# Side-chain substitutions in a minibinder for chemosensory protein 1

The target was chemosensory protein 1 from bees (Anthophila).

Target sequence: MRHNYIVILILSLLTWTYAEELYSDKYDYVNIDEILANDRLRNQYYDCFIDAGSCLTPDSVFFKSHITEAFQTQCKKCTEIQKQNLDKLAEWFTTNEPEKWNHFVEIMIKKKDEGA

Starting binder sequence: NKAKEEVEKLIEKAAERAEELAALAEKLGGLPTEPQQLGVERIRRLVRIYRRMIGNQEVISESLAAFLRDQLQGTIESAEALKAQLEAIKAAN

Backbone model:
């Protein structure tokens, strides 16, 4: 009883300390479908994500800071909207511009090997 | 190549899990929560994306294969966790 109570209390505290490691939802209002549908905007975000161009908006800076980890971890720390958005990004590029998708994936894998 | 074949087998396993989830959801008369519904849809979408990625490439590198194996293991684990949740709901009914 006494030792079991202490173990239960410790396990409860451990679960509390591991809760809520999600990325901020501050930019979840950004409409990914509008970005993907606009060639200029889509290319600006793509270039930002692969370090081929500047991140020109606060939301792109935020997304850039997390996209490598999100991609590498299968969006483990993403909000539900962010998971949907990463999946939409992947689906759009694998369908419409597969060579750009392959290049993006190569960059994300390279960053994993370097940053491990 | 063998690396691509391993990835293809994991994709088929993930697709089988996705079909099992869809069948369970049908038997329950739909999914009781929005997160569960979105989870099933996401697993199906991920399977579709992974098939497209390797379907366009006759040979894949070992580093791409290793990355995809890790991603697919995560997808399969998510599907199995969701399946356990749905089976528990079915047993309670």
């Amino acid at each position: 009883m006494r030792h079991n109570y202490i173990v239960i209390l410790i396990l409860s505290l451990l679960t509390w300390t591991y809760a809520e490691e999600l990325y901020s939802d501050k930019y979840d209002y950004v409409n990914i479908d509008e970005i993907l549908a606009n060639d200029r905007l889509r290319n600006q975000y793509y270039d930002c994500f692969i370090d081929a161009g500047s991140c020109l908006t606060p939301d792109s800076v935020f997304f850039k800071s997390h996209i490598t980890e999100a991609f590498q971890t299968q969006c483990k720390k993403c909000t539900e909207i962010q998971k949907q958005n990463l999946d939409k990004l992947a689906e759009w590029f694998t369908t419409n511009e597969p060579e750009k998708w392959n290049h993006f994936v190569e960059i994300m894998i390279k960053k994993k090997d370097e940053g491990a | 190549n063998k690396a691509k074949e391993e990835v293809e087998k994991l994709i088929e396993k993930a697709a089988e899990r996705a079909e099992e989830l869809a069948a369970l959801a049908e038997k329950l008369g739909g999914l009781p929560t929005e997160p569960q519904q979105l989870g099933v849809e996401r697993i199906r979408r991920l399977v579709r994306i992974y098939r497209r990625m390797i379907g366009n490439q006759e040979v894949i590198s070992e580093s791409l294969a290793a990355f995809l194996r890790d991603q697919l293991q995560g997808t399969i684990e998510s599907a199995e966790a969701l399946k356990a949740q749905l089976e528990a709901i079915k047993a309670a009914n």

Every structure and every shift in binding described here came from computation, not from measurement.

## 1. R52Y

We begin on the binder's second helix, where R52Y ranked worse than the starting design, our initial baseline. R52 had formed a salt bridge with target E91, rested against T94 and hydrogen-bonded to T95. With tyrosine, the binder could not be placed reliably, perhaps because a neutral ring could not replace that charge pairing.

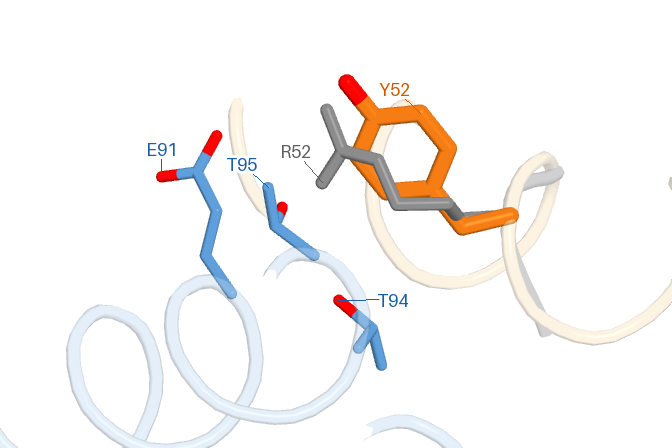
R52Y is shown near target E91, T94 and T95, with the old side chain in gray, the new one in orange and target residues in blue. Here and below, any dashes link polar atoms that lie close in one sampled model; the text follows the consensus of the predictions, so the two can differ.

## 2. L38Y

On the same helix, L38Y left the ranking essentially unchanged. Leucine had only grazed target E80 and Q84, whereas tyrosine lay against E80, K83 and Q84 and hydrogen-bonded to D87 and the Q84 backbone. Notice that the added contacts brought no predicted advantage, so leucine stayed.

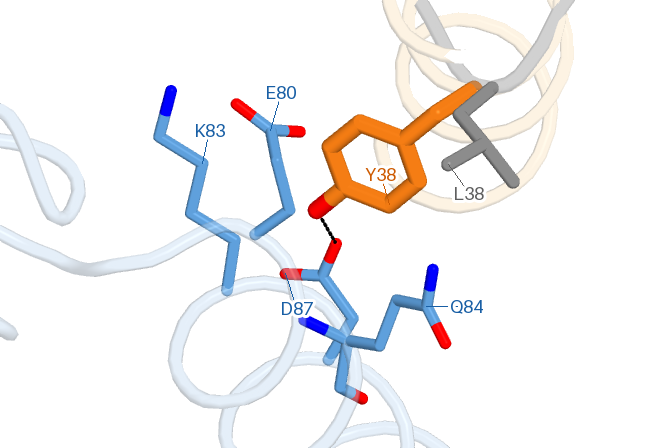
L38Y appears with target E80, K83, Q84 and D87.

## 3. L64W

Over on the third helix, L64W was computed to be neutral. The leucine had sat just within reach of target V105 and I109. Tryptophan's broad ring covered both, along with N102 and E106, but that wider footprint did not earn it a place in the baseline.

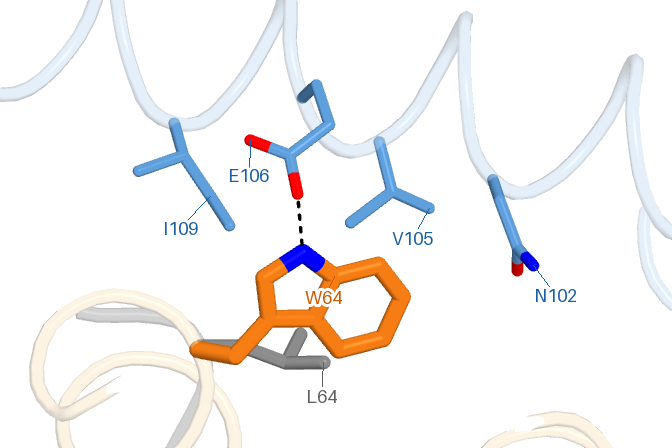
Target N102, V105, E106 and I109 are drawn around L64W.

## 4. F67W

One turn along, F67W also performed on a par with the baseline and was set aside. Both rings nestled against target F71 and I109, suggesting that this hydrophobic patch had room for a larger aromatic group but no need of one.

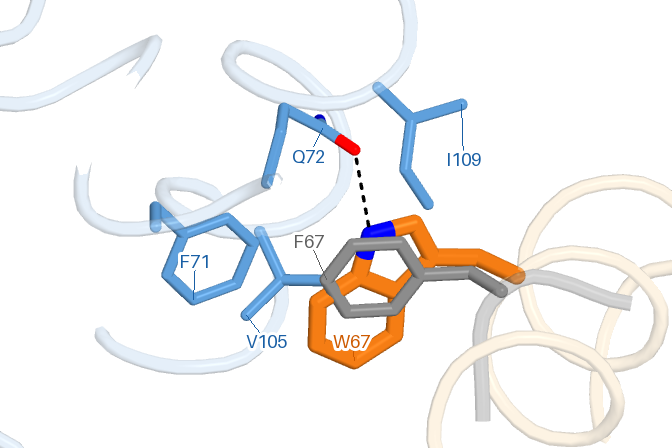
F67W is seen beside target F71, Q72, V105 and I109.

## 5. Y50T

Back on the second helix, Y50T underperformed in silico. Tyrosine had made a hydrogen bond to target Q74, while threonine held no consistent contact with the target. Both carry a hydroxyl, so the likely problem was reach: threonine holds its own much closer to the backbone.

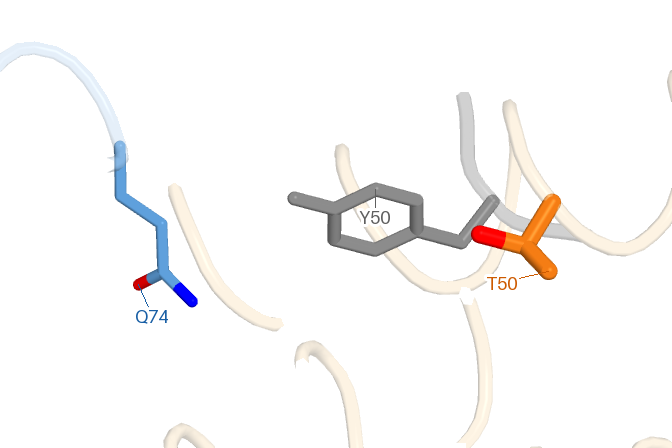
This view shows Y50T with target Q74.

## 6. Q57H

The loop substitution Q57H made no appreciable difference to the ranking. Histidine settled against target N102, which glutamine had merely brushed. The closer approach apparently counted for little, and glutamine was retained.

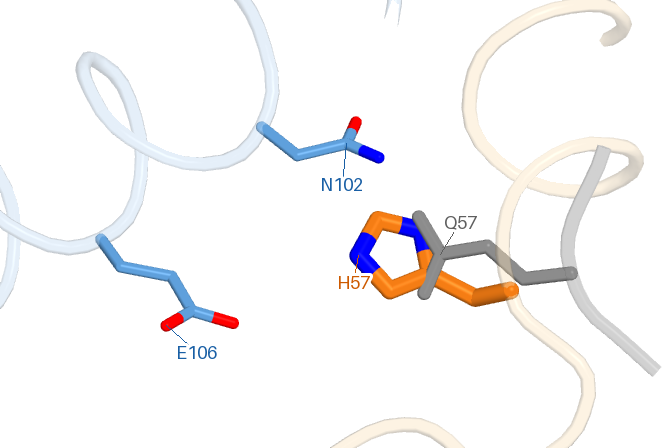
Q57H is pictured with target N102 and E106.

## 7. T75E

T75E, on the third helix, was computed to be highly unfavorable. Threonine had hydrogen-bonded to target Q74 through both its backbone and its side chain. The glutamate variant gave no trustworthy model of the complex; plausibly, a longer, charged side chain could not fit such a close polar arrangement.

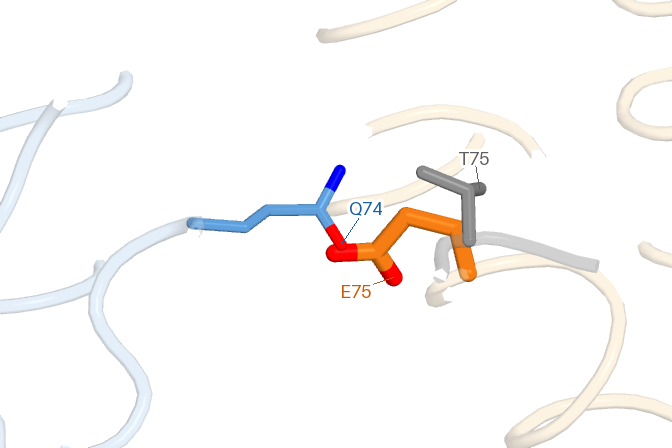
T75E is overlaid on the earlier design's pose, next to target Q74.

## 8. R52A

At second-helix position 52, R52A ranked below the baseline. Alanine kept only a glancing contact with target T94, giving up the E91 salt bridge and the T95 hydrogen bond. A large neutral residue and a small one had now both fallen short, which pointed to arginine's charge and reach as the useful properties.

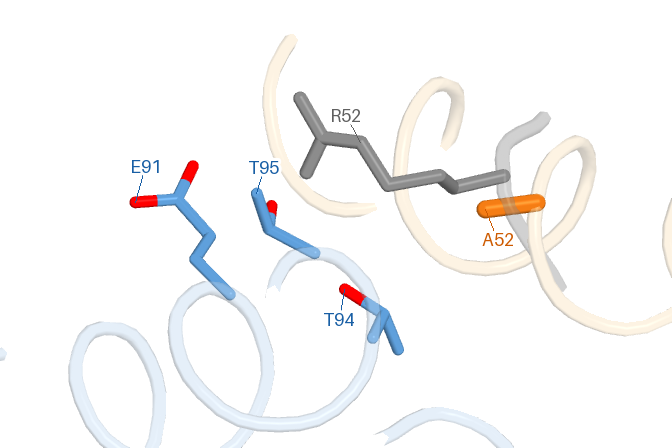
Target E91, T94 and T95 accompany R52A in this close-up.

## 9. Y50S

Nearby on that helix, Y50S underperformed by a wide margin in silico. It removed the tyrosine that had bonded to target Q74, and the binder's placement became uncertain. Serine, like threonine, was probably too short, though the contacts did not explain why its penalty was larger.

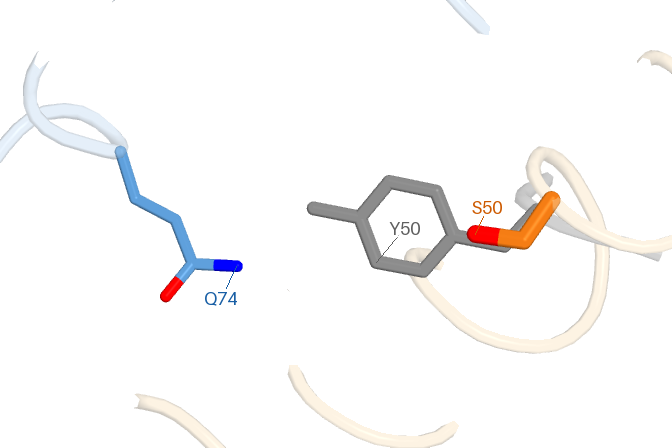
Y50S is superimposed on the earlier design's pose, with target Q74 drawn.

## 10. F67R

On the third helix, F67R ranked far worse than the baseline. Phenylalanine had leaned on target F71 and I109, but with arginine no dependable binding arrangement emerged. Recall that tryptophan was tolerated here, so the trouble was more likely a charge on a hydrophobic patch than size alone.

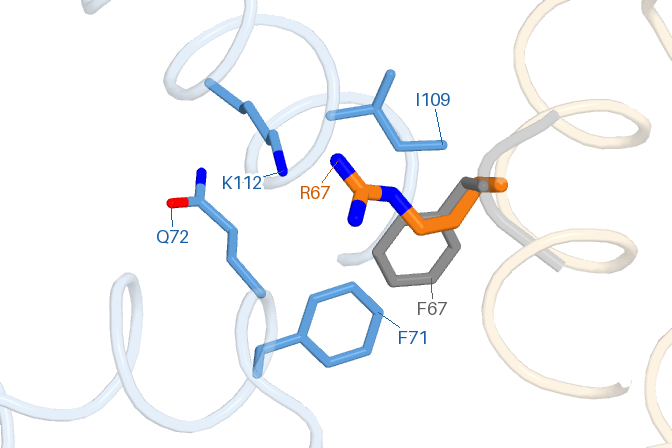
F67R is displayed among target F71, Q72, I109 and K112.

## 11. N56F

At the end of the second helix, N56F came out about level with the baseline. Asparagine had skimmed target T94 and P98; phenylalanine pressed against P98, E99 and N102, and the backbone of binder M53 gained a hydrogen bond to target N102. Despite those additions, the starting design remained the baseline.

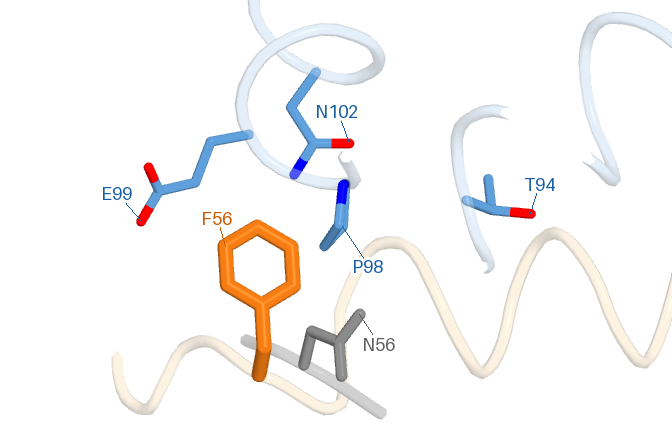
Here N56F appears alongside target T94, P98, E99 and N102.

## 12. L64I

L64I, a conservative substitution on the third helix, neither helped nor hurt the prediction and was not kept. Isoleucine traded leucine's faint contacts with target V105 and I109 for a firmer one with I109 alone. Moving the side chain's branch point seemed to matter little.

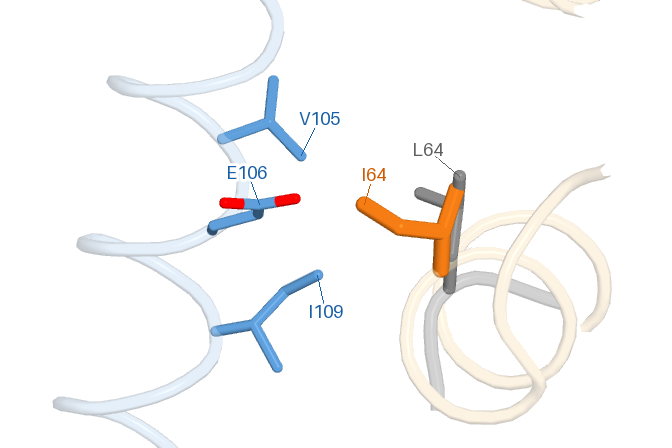
L64I is shown with target V105, E106 and I109.

## 13. G74M

Further along the third helix, G74M outperformed the baseline in silico. Glycine, lacking a side chain, had scarcely met target Q74, whereas methionine lay across both T73 and Q74. It may have filled unused space, and it may also have steadied the helix, since methionine favors helical structure much more than glycine does. This variant became the baseline.

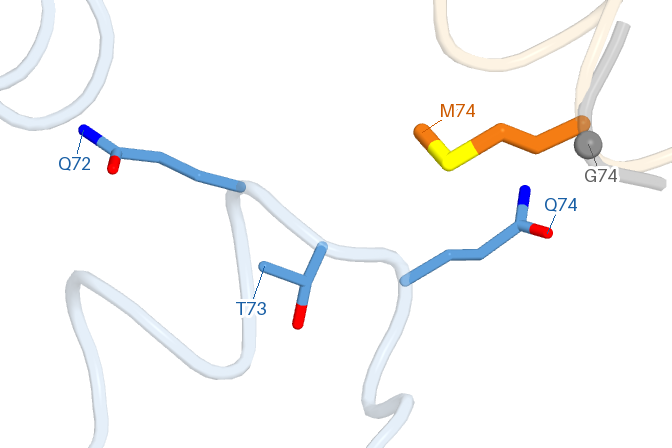
G74M is viewed with target Q72, T73 and Q74.

## 14. Q71T

Made on that new baseline, the third-helix substitution Q71T was computed to be unfavorable. The binder's backbone hydrogen bond to target Q74 survived, but the side-chain bond to the backbone of target Q72 disappeared, presumably because threonine was too short.

Neighbors shifted too: binder F67 lost contact with target V105, and binder M74 with target T73. A new hydrogen bond from binder Q57 to target N102 apparently did not compensate, and Q71 stayed.

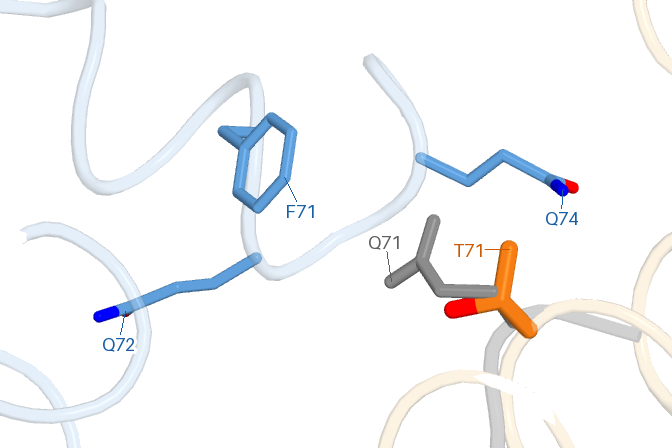
Target F71, Q72 and Q74 are drawn with Q71T.

## 15. F67L

F67L, on the same helix, roughly tied with the baseline and was not adopted. Leucine still met target F71 and I109, though no longer V105, and binder Q71 lost its bond to the target Q72 backbone.

Elsewhere, binder I49 reached target D87, binder N56 hydrogen-bonded to the target T94 backbone, and binder R42 came near the similarly charged target K83. These effects may have offset one another. Taken together, the variants at position 67 suggested that hydrophobic character mattered more than an aromatic ring.

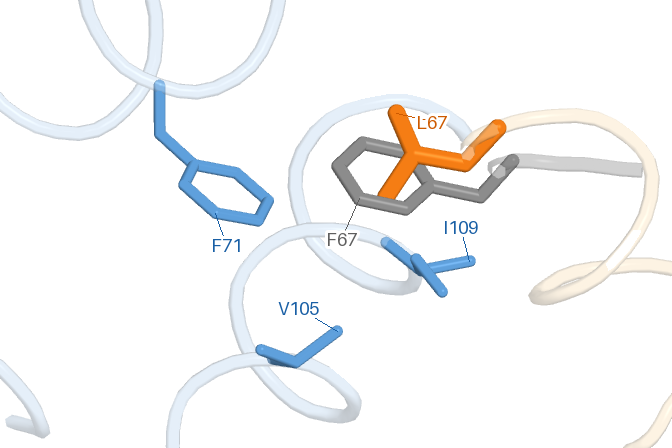
This close-up shows F67L with target F71, V105 and I109.

## 16. M53Q

M53Q, on the second helix, ranked better than the baseline. Methionine had touched target W101 and V105, while glutamine kept only W101. Meanwhile, binder I49 gained contact with target D87, and binder Q57 hydrogen-bonded to target N102.

A polar amide may have suited the surroundings of W101, whose ring carries a hydrogen-bond donor, although the contacts did not settle the reason. M53Q joined G74M in the baseline.

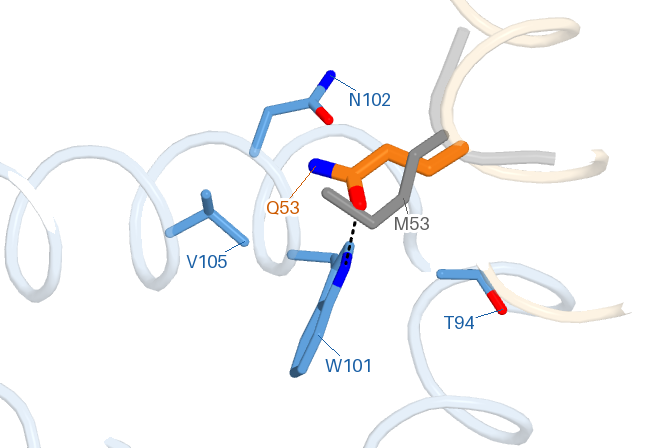
M53Q is pictured near target T94, W101, N102 and V105.

## 17. L64M

On the third helix, L64M was computed to be favorable and was carried forward. In this baseline leucine had rested on target I109 alone; methionine spanned V105 as well. The gain came even though binder R45 lost its salt bridge to target E91, and binder Q57 its bond to target N102.

Remember that tryptophan had reached both hydrophobic residues without benefit. Methionine's flexible, unbranched chain may have fitted them better, but tryptophan and isoleucine were tried on an earlier baseline, so the comparison was imperfect.

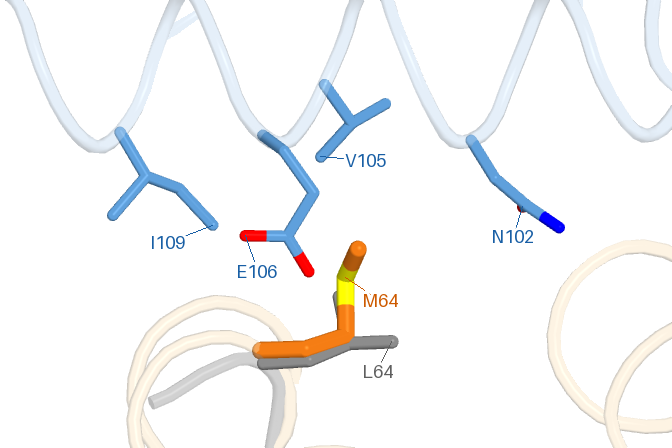
L64M appears beside target N102, V105, E106 and I109.

## What the predictions favored

The best design combined G74M, M53Q and L64M. It ranked far better than the start, and its interface was modelled with confidence.

Final binder sequence: NKAKEEVEKLIEKAAERAEELAALAEKLGGLPTEPQQLGVERIRRLVRIYRRQIGNQEVISESMAAFLRDQLQMTIESAEALKAQLEAIKAAN

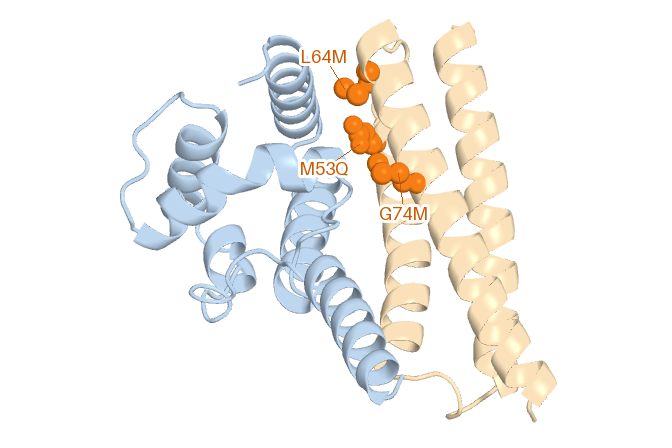
The whole final complex is shown with the target in pale blue, the binder in pale orange and side chains that differ from the start as orange spheres.

So what did this target ask of a binder? First, the predictions favored well-matched polar groups around target Q72 and Q74: a long-reaching tyrosine at binder position 50, glutamine at 71 and compact threonine at 75, with methionine at 74 adding packing.

Second, they favored arginine at binder position 52, facing target E91. Binder R42, R45 and R48 also formed salt bridges to the acidic patch of target D87 and E91, with binder I49 packed alongside, though none of these was varied.

Third, they favored hydrophobic side chains against target F71, V105 and I109: methionine at binder position 64, and phenylalanine, tryptophan or leucine at 67. Nearby, glutamine was preferred at binder position 53, where it hydrogen-bonded to target W101 in the final model.

The things to avoid in the binder were shortening Y50 or Q71, neutralizing R52, and placing arginine at 67 or glutamate at 75. Larger rings at 38, 56, 57 and 64 added contacts without improving predicted binding.